Side-chain edits in a nanobody against a bacterial HTH OST-type domain

The starting design is a nanobody that rests its three binding loops, CDR1 to CDR3, against a bacterial HTH OST-type domain-containing protein. All structures here are model-generated, and all binding effects are predicted from those interfaces, not measured.

Target: MRKESIPVDLDIVNDIIKELFNKKDVIRTSDIIRQYCGGFYSNKGISAFRSFNAQFGKLLKRNEEFLGIHEVRAGVSEKDDLDHPTTTSEWEGSVS

Starting nanobody: QVQLQESGGGLVQPGGSLRLSCAASGSISSIGSMGWYRQAPGKQREQVATILRSGTAYYADSVKGRFTISRDNAKNTVYLQMNSLKPEDTAVYYCNAFFRVGRRGFADSWGQGTQVTVSS

Modelled complex:
Amino acid sequence: MRKESIPVDLDIVNDIIKELFNKKDVIRTSDIIRQYCGGFYSNKGISAFRSFNAQFGKLLKRNEEFLGIHEVRAGVSEKDDLDHPTTTSEWEGSVS
Amino acid sequence: QVQLQESGGGLVQPGGSLRLSCAASGSISSIGSMGWYRQAPGKQREQVATILRSGTAYYADSVKGRFTISRDNAKNTVYLQMNSLKPEDTAVYYCNAFFRVGRRGFADSWGQGTQVTVSS
């Protein structure tokens, strides 16, 4: 089992990513978080360095090779699950 | 805040079965994935099974086909049905869950653990 600073199983993250790519060519960090954690909420009032969303994004970036993804856009505007404005990153599958 | 309480551990002979339960309490409307981990003496804690809010389940290879994870969202409880138990399954079993923390994101919580001992 792969371990990270947040207790997220990368093998499960990898399976979520594969499932999302079955539906879309471009996937968002926010959608991965929704599947794993059951929701997506803005970081308002929390340091970006210490926020769960930022830590999750860093986990994806740090593990791009294992997960078979690469970041194609940052700072993409969207709303969280409480309809608050926020941003996320978008990813595509990596060509080998 | 979410508190987790495991139950259902015990002593069982090889080939036997046990069912573990983990009940979540507290601020439970926001619980996401839940799972079971185990730690044998002198070893690192390892993932056993994880279930997403959707019901999708994941298993370690060593328990596939013998263990089944399920959840009852109405009771905020996750279960681990353990069949065909082996001495190698002897460990303390811990429950883990992700849950929403205010507007600041998510955290996880761990239970105190329940001992499973498989011995003749």
């Amino acid at each position: 089992m792969r371990k990270e600073s947040i207790p997220v199983d990368l093998d499960i993250v990898n399976d979520i990513i594969k499932e999302l790519f079955n539906k879309k060519d471009v996937i968002r960090t926010s959608d991965i978080i929704r599947q794993y954690c059951g929701g997506f909420y803005s970081n308002k009032g929390i340091s970006a360095f210490r926020s769960f969303n930022a830590q999750f994004g860093k986990l994806l970036k740090r593990n791009e090779e294992f997960l078979g993804i690469h970041e194609v856009r940052a700072g993409v505007s969207e709303k969280d699950d409480l309809d608050h404005p926020t941003t996320t990153s978008e990813w595509e599958g990596s060509v080998s | 805040q979410v508190q987790l309480q495991e139950s259902g551990g015990g002593l069982v002979q090889p080939g036997g079965s046990l069912r573990l339960s983990c009940a979540a309490s507290g601020s439970i409307s926001s619980i996401g994935s839940m799972g079971w981990y185990r730690q044998a003496p002198g070893k690192q804690r390892e993932q056993v099974a994880t279930i997403l809010r959707s019901g999708t389940a994941y298993y370690a290879d060593s328990v596939k086909g013998r263990f089944t994870i399920s959840r009852d969202n109405a009771k905020n409880t996750v279960y681990l049905q353990m069949n065909s138990l082996k001495p190698e399954d002897t460990a303390v079993y811990y429950c883990n869950a992700f849950f929403r923390v205010g507007r600041r994101g998510f955290a996880d919580s761990w239970g105190q653990g329940t001992q499973v001992t498989v011995s003749s």

Residues are numbered sequentially along each chain, without an antibody numbering scheme. In CDR1, S33 hydrogen-bonds to the backbone of target Y36. In CDR2, T50, L52 and Y58 cover the helical stretch of the target containing I12, D15 and I16, while R53 bonds to the backbone of target G38. CDR3 sets F98 and F106 against a largely hydrophobic patch that includes target Y36, C37, Y41 and F52. Each step edits the baseline, meaning the best design so far, and is compared with it.

Step 1 makes T50S and R103T. T50 rests on target I12, and R103, in CDR3, grazes target H84. Predicted affinity falls. No reliable pose emerges; losing the threonine methyl beside I12 may matter, but the edits cannot be separated.

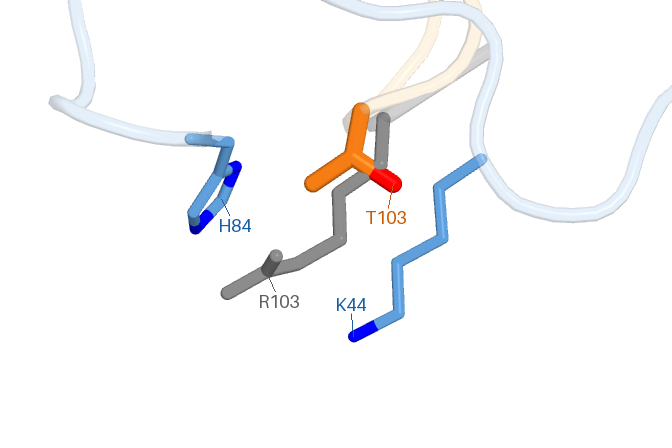
R103T near target K44 and H84, with the old side chain gray, the new one orange and target residues blue. Each close-up shows one of several predicted models, with close polar atoms joined by dashes; the text counts only contacts that most of the models share.

Step 2 combines L52Y and Y58I, replacing a leucine that touches target I16 and a tyrosine that lies across target I12 and D15. The variant ranks lower. Its placement is uncertain, so any misfit of the ring or the branched side chain is conjecture.

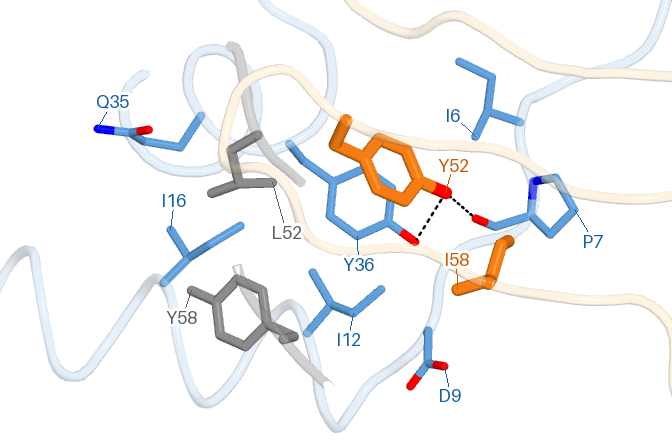
L52Y and Y58I near target I12, I16 and Y36.

Step 3 makes L52N alone, again at the contact with target I16. The modelled interaction gets weaker. The pose is unresolved, but a polar amide is plausibly a poor substitute for leucine on a hydrophobic surface.

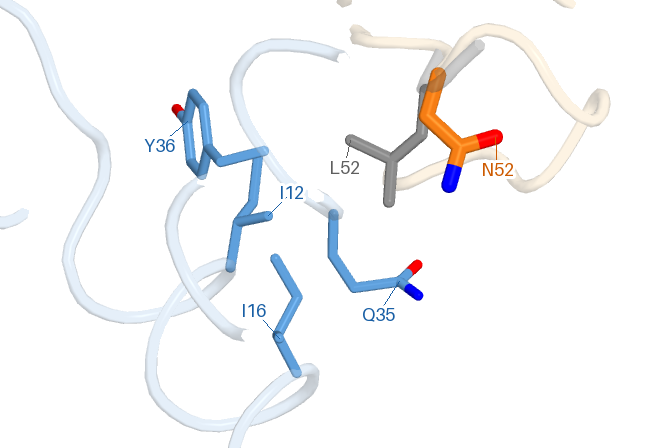
L52N, laid onto the baseline pose, near target I12, I16 and Y36.

Step 4 introduces G32E and D108S. G32, in CDR1, brushes target Y36, C37 and G38, and D108, in CDR3, meets target P7. The predicted effect is negative. No dependable pose shows why, though glutamate may need room that glycine does not.

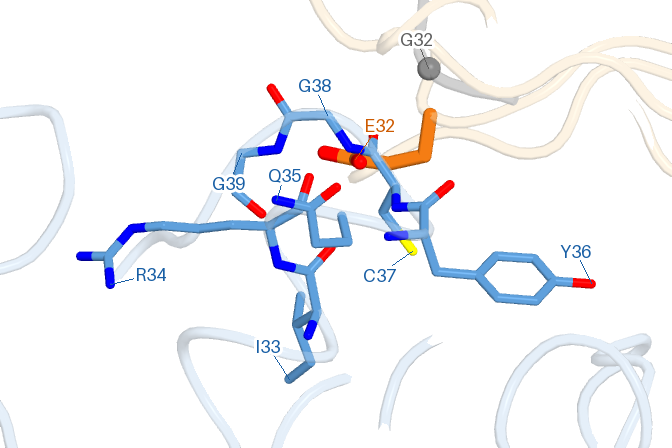
G32E, laid onto the baseline pose, beside target Y36, C37 and G38.

Step 5 pairs L52S with R103Y, changing the residue against target I16 and the one skimming target H84. The pair is predicted to impair binding. The complex is poorly defined, but the result is consistent with position 52 preferring a sizeable nonpolar side chain.

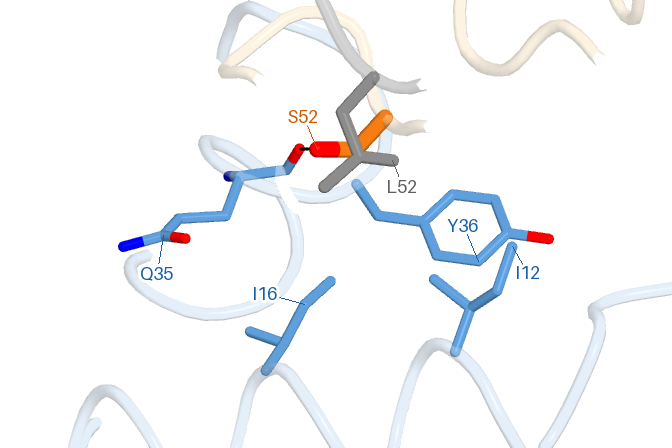
L52S near target I12, I16 and Y36.

Step 6 makes S33N and A107S. S33 bonds to the backbone of target Y36, while A107, in CDR3, has no lasting target contact. Predicted affinity drops. Asparagine may fit poorly so close to the target backbone, although no trustworthy pose confirms this.

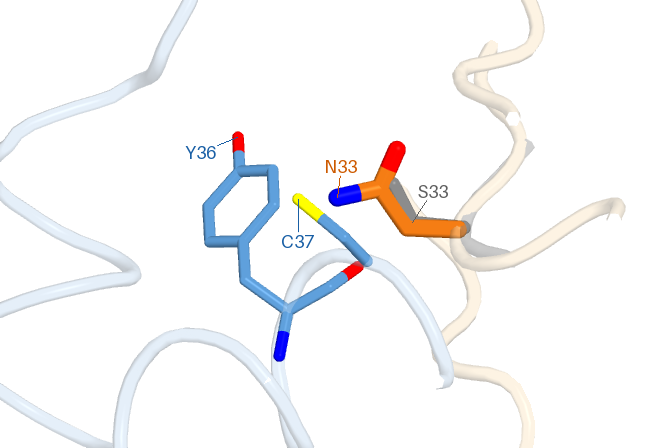
S33N, laid onto the baseline pose, beside target Y36 and C37.

Step 7 makes F98M and F106W. F98 contacts target P7, V8, Y36, C37 and F52, and F106 contacts target C37, G39, Y41 and F52. The modelled interaction gets much stronger, and both edits enter the baseline. M98 lies against Y36 and F52, while W106 keeps the old contacts and adds a hydrogen bond to the G39 backbone. Binder L52 now reaches target Y36, and binder R103 reaches target L82. The indole offers a broader face and an NH donor, and flexible methionine may accommodate it, but neither edit can be credited alone.

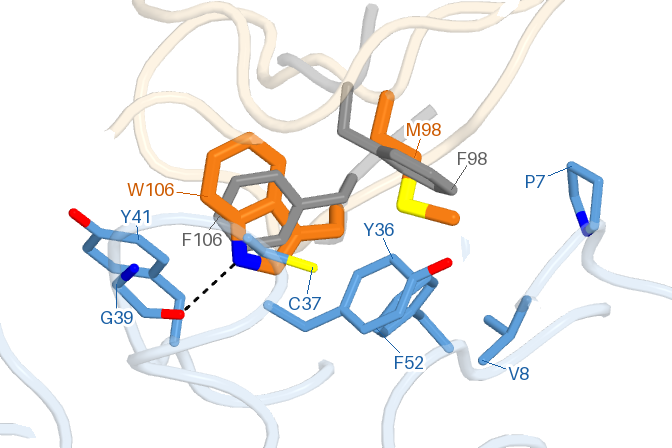
F98M and F106W among target Y36, C37, G39, Y41 and F52.

Step 8 applies L52M and R103K to those residues touching target Y36 and L82. Predicted affinity is essentially unchanged, and the baseline stays. M52 keeps the Y36 contact, suggesting that another hydrophobic side chain of similar size can serve. K103 lets go of L82, and binder framework residue Y37 leaves target P7, at no evident net cost.

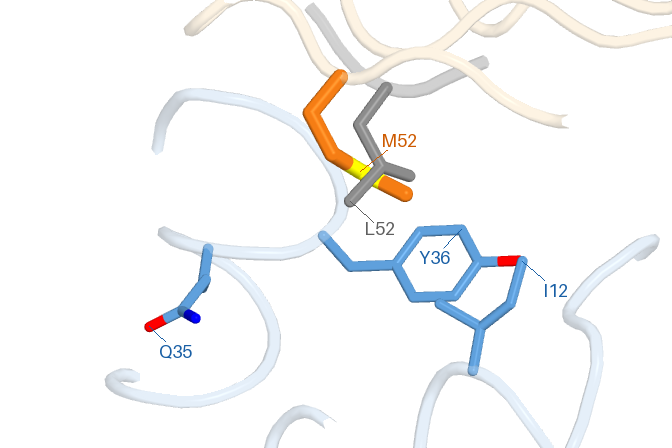
L52M near target I12, Q35 and Y36.

Step 9 is Y58N, replacing the ring on target I12 and D15. The edit is predicted to improve binding and is carried forward. N58 still touches I12 and hydrogen-bonds to target D9 and D11. Binder T50 also bonds to D9, although binder D108 loses its hold on target P7. A compact amide that donates hydrogen bonds probably suits this acidic spot better than a bulky ring.

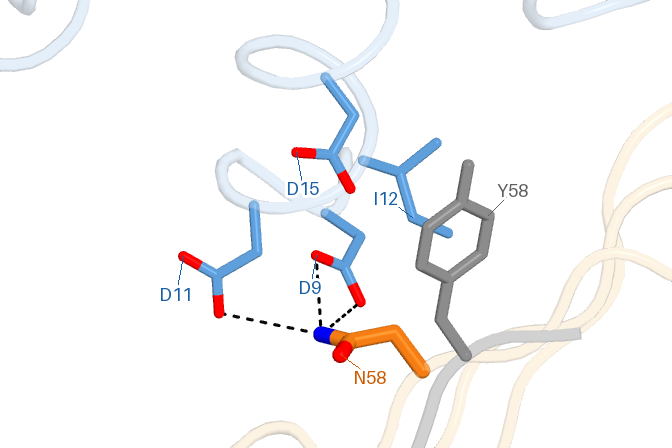
Y58N with target D9, D11, I12 and D15.

Step 10 makes R100I and R104E in CDR3, where R100 leans on target Y41 and R104 only grazes it. The variant ranks far lower. I100 still touches Y41, E104 has no stable partner, and binder R103 loses target L82. These modest changes hardly explain the size of the drop; removing positive charge and adding negative charge may contribute.

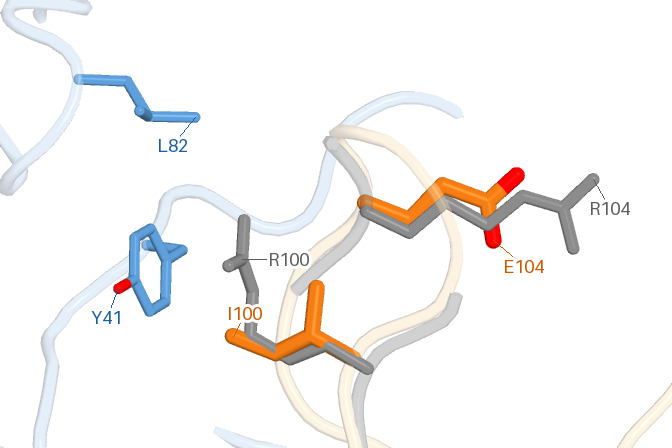
R100I and R104E near target Y41 and L82.

Step 11 combines N96Y and W106Y. N96, at the base of CDR3, touches target P7, while W106 covers target C37, G39, Y41 and F52 and bonds to the G39 backbone. Predicted affinity falls sharply. No convincing pose remains. Tyrosine might crowd P7 at position 96, or fail to reproduce the indole's shape and bond at 106.

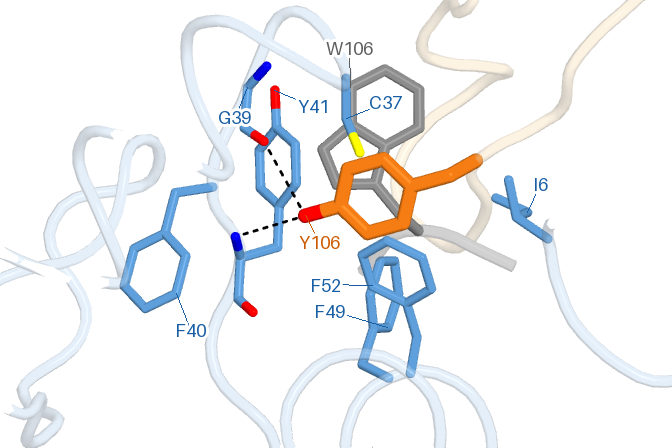
W106Y near target C37, G39, Y41 and F52.

Step 12 is F99V, at a CDR3 position with no persistent target contact. The predicted effect is neutral, so the baseline is kept. V99 also stays clear of the target, which probably explains the tolerance. Small gains and losses elsewhere appear to cancel.

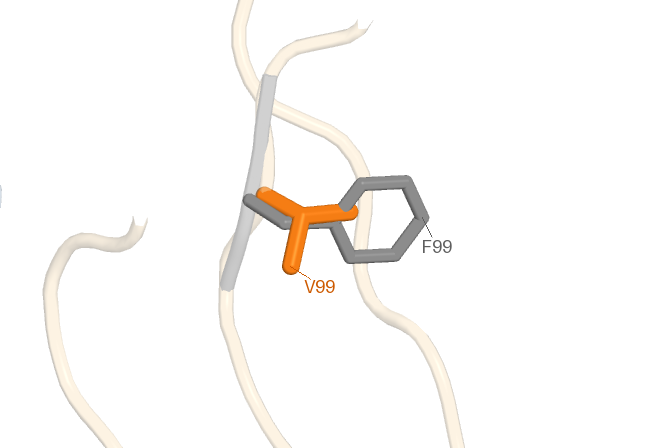
F99V, with no target residue close enough to be drawn.

Step 13 makes Y59R and D108V. Y59, in CDR2, makes no steady contact, and D108 sits at the fringe of target I6 and P7. The modelled interaction gets stronger, and both edits join the baseline. V108 nestles against I6, P7 and F52, while R59 remains off the interface. Binder Q47 gains contact with target D9, though binder Y37 loses a bond to the target P7 backbone and W106 packs less against target G39. Replacing a carboxylate with a nonpolar group in hydrophobic surroundings is the likelier cause, but it is not tested alone.

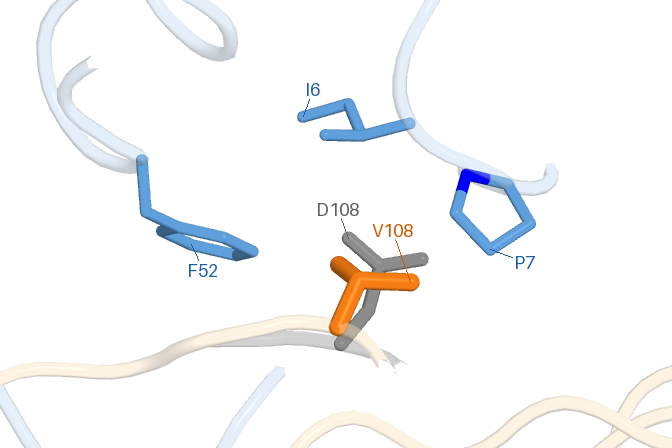
D108V with target I6, P7 and F52.

Step 14 introduces G32E and S33R, where G32 brushes target C37 and S33 rests on target Y36. The predicted effect is strongly negative. The pose cannot be established; as in steps 4 and 6, larger side chains may not fit this part of CDR1.

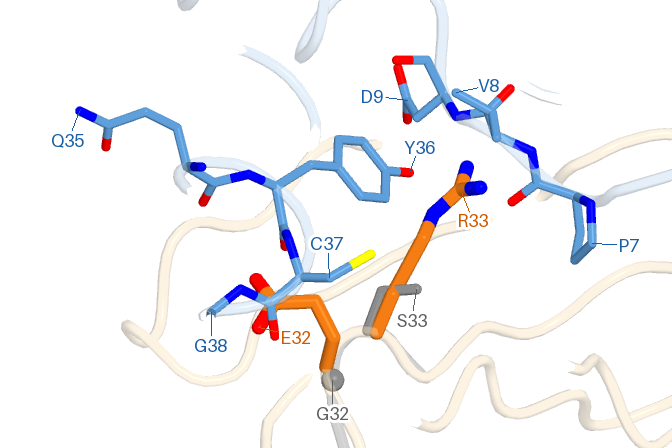
G32E and S33R, laid onto the baseline pose, near target Q35, Y36 and C37.

Step 15 is W106H, replacing the indole that lies on target C37, Y41 and F52 and bonds to the G39 backbone. The edit is predicted to impair binding severely. Yet H106 keeps these contacts and adds target I33, and binder G105 forms a backbone bond with target S42. Binder R103 and V108 lose target L82 and I6, respectively. The hydrogen bond is evidently not enough, and tryptophan's large nonpolar surface probably matters.

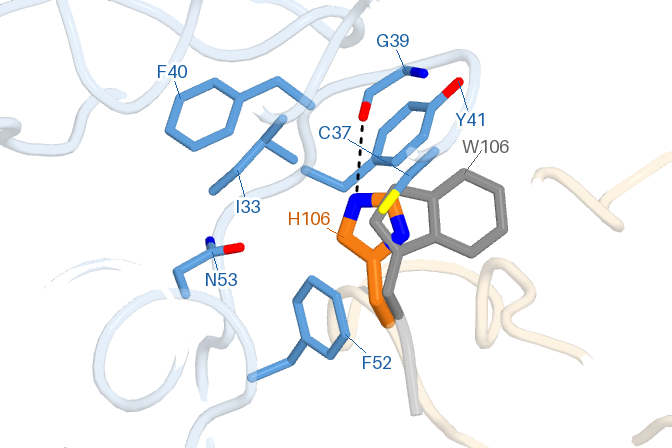
W106H among target I33, C37, G39, Y41 and F52.

Step 16 pairs L52T with G105H. L52 touches target I12 and Y36, and G105, in CDR3, skims target Y41 and S42. Predicted affinity drops steeply. With no reliable pose, either reduced hydrophobic cover at 52 or added bulk at 105 could be responsible.

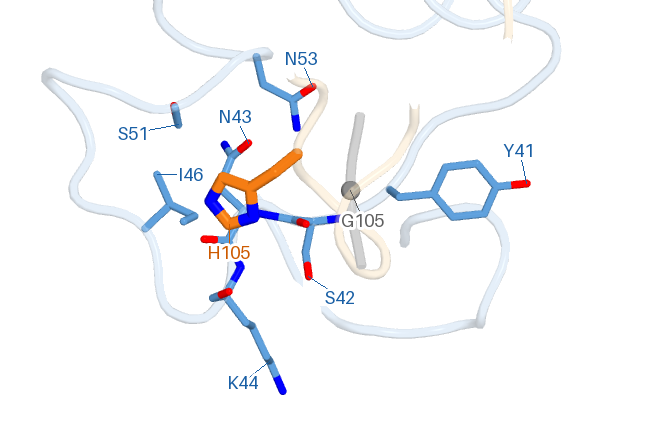
G105H, laid onto the baseline pose, near target Y41, S42 and N43.

Step 17 makes N58F and W106H. N58 bonds to target D9 and D11, and W106 occupies the patch around target C37, Y41 and F52. The modelled interaction gets much weaker. The nanobody shifts: F58 lies on target D15, I16 and E19, H106 retains only C37 and F52, and binder Q47 releases D9. Phenylalanine cannot replace the amide's bonds, but W106H alone already brings a large predicted loss, so the share due to N58F is unclear.

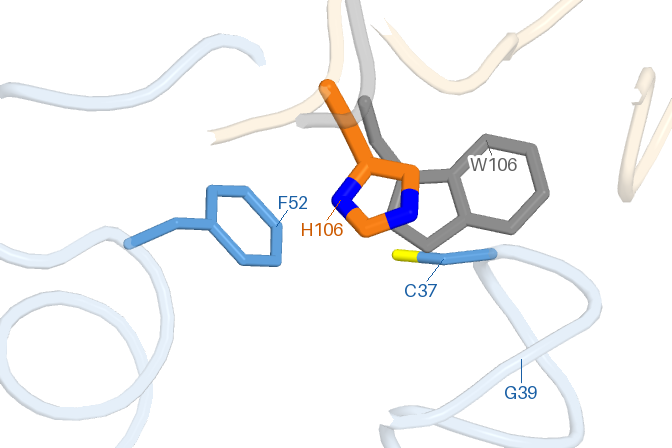
W106H, with the old binder laid onto the new pose, near target C37, G39 and F52.

Step 18 is S33G, removing the side chain that rests on target Y36. The design ranks far lower. G33 makes no lasting contact, the pose moves, and binder V108 loses target I6. Serine may help seat CDR1, whereas glycine gives up that contact and loosens the backbone.

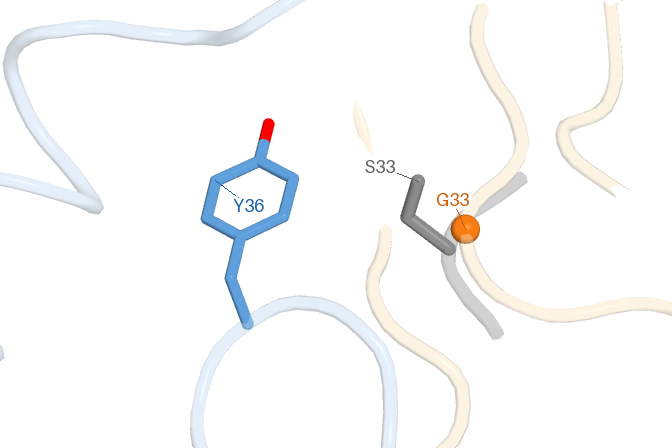
S33G beside target Y36.

The best design overall is the baseline from step 13, carrying Y58N, Y59R, F98M, F106W and D108V. It ranks far higher than the start, and its interface is predicted with confidence, although real binding is unknown.

Final nanobody: QVQLQESGGGLVQPGGSLRLSCAASGSISSIGSMGWYRQAPGKQREQVATILRSGTANRADSVKGRFTISRDNAKNTVYLQMNSLKPEDTAVYYCNAMFRVGRRGWAVSWGQGTQVTVSS

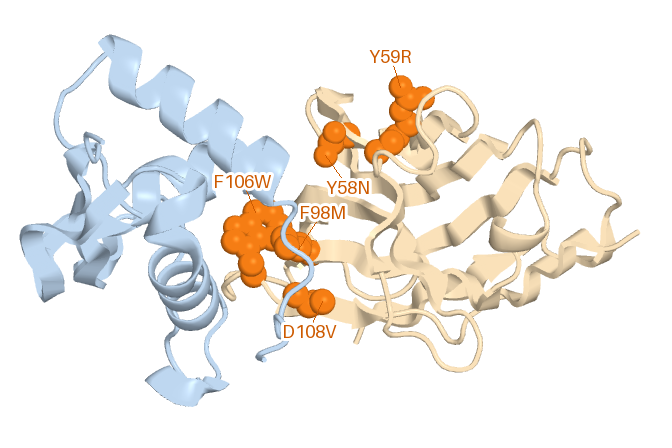
The final complex, with the target pale blue, the binder pale orange and side chains that differ from the start as orange spheres.

For this target, the predictions favor hydrophobic cover around its F52 together with hydrogen bonds to its D9 and D11. On the binder, that means tryptophan at 106, spanning target C37, Y41 and F52 and bonding to the G39 backbone, flanked by nonpolar M98 and V108, each of which arrives alongside another edit. At the acidic spot, it means a compact donor, N58, supported by T50 and framework Q47. Position 52 appears to need leucine or methionine against target Y36, and position 33 serine, while position 99 tolerates valine. The predictions argue against histidine at 106, glycine at 33 and a small polar residue at 52. On less certain evidence from paired edits, they also disfavor added bulk at 32, 33, 96 or 105, tyrosine at 106, and giving up the arginines at 100 and 104 together.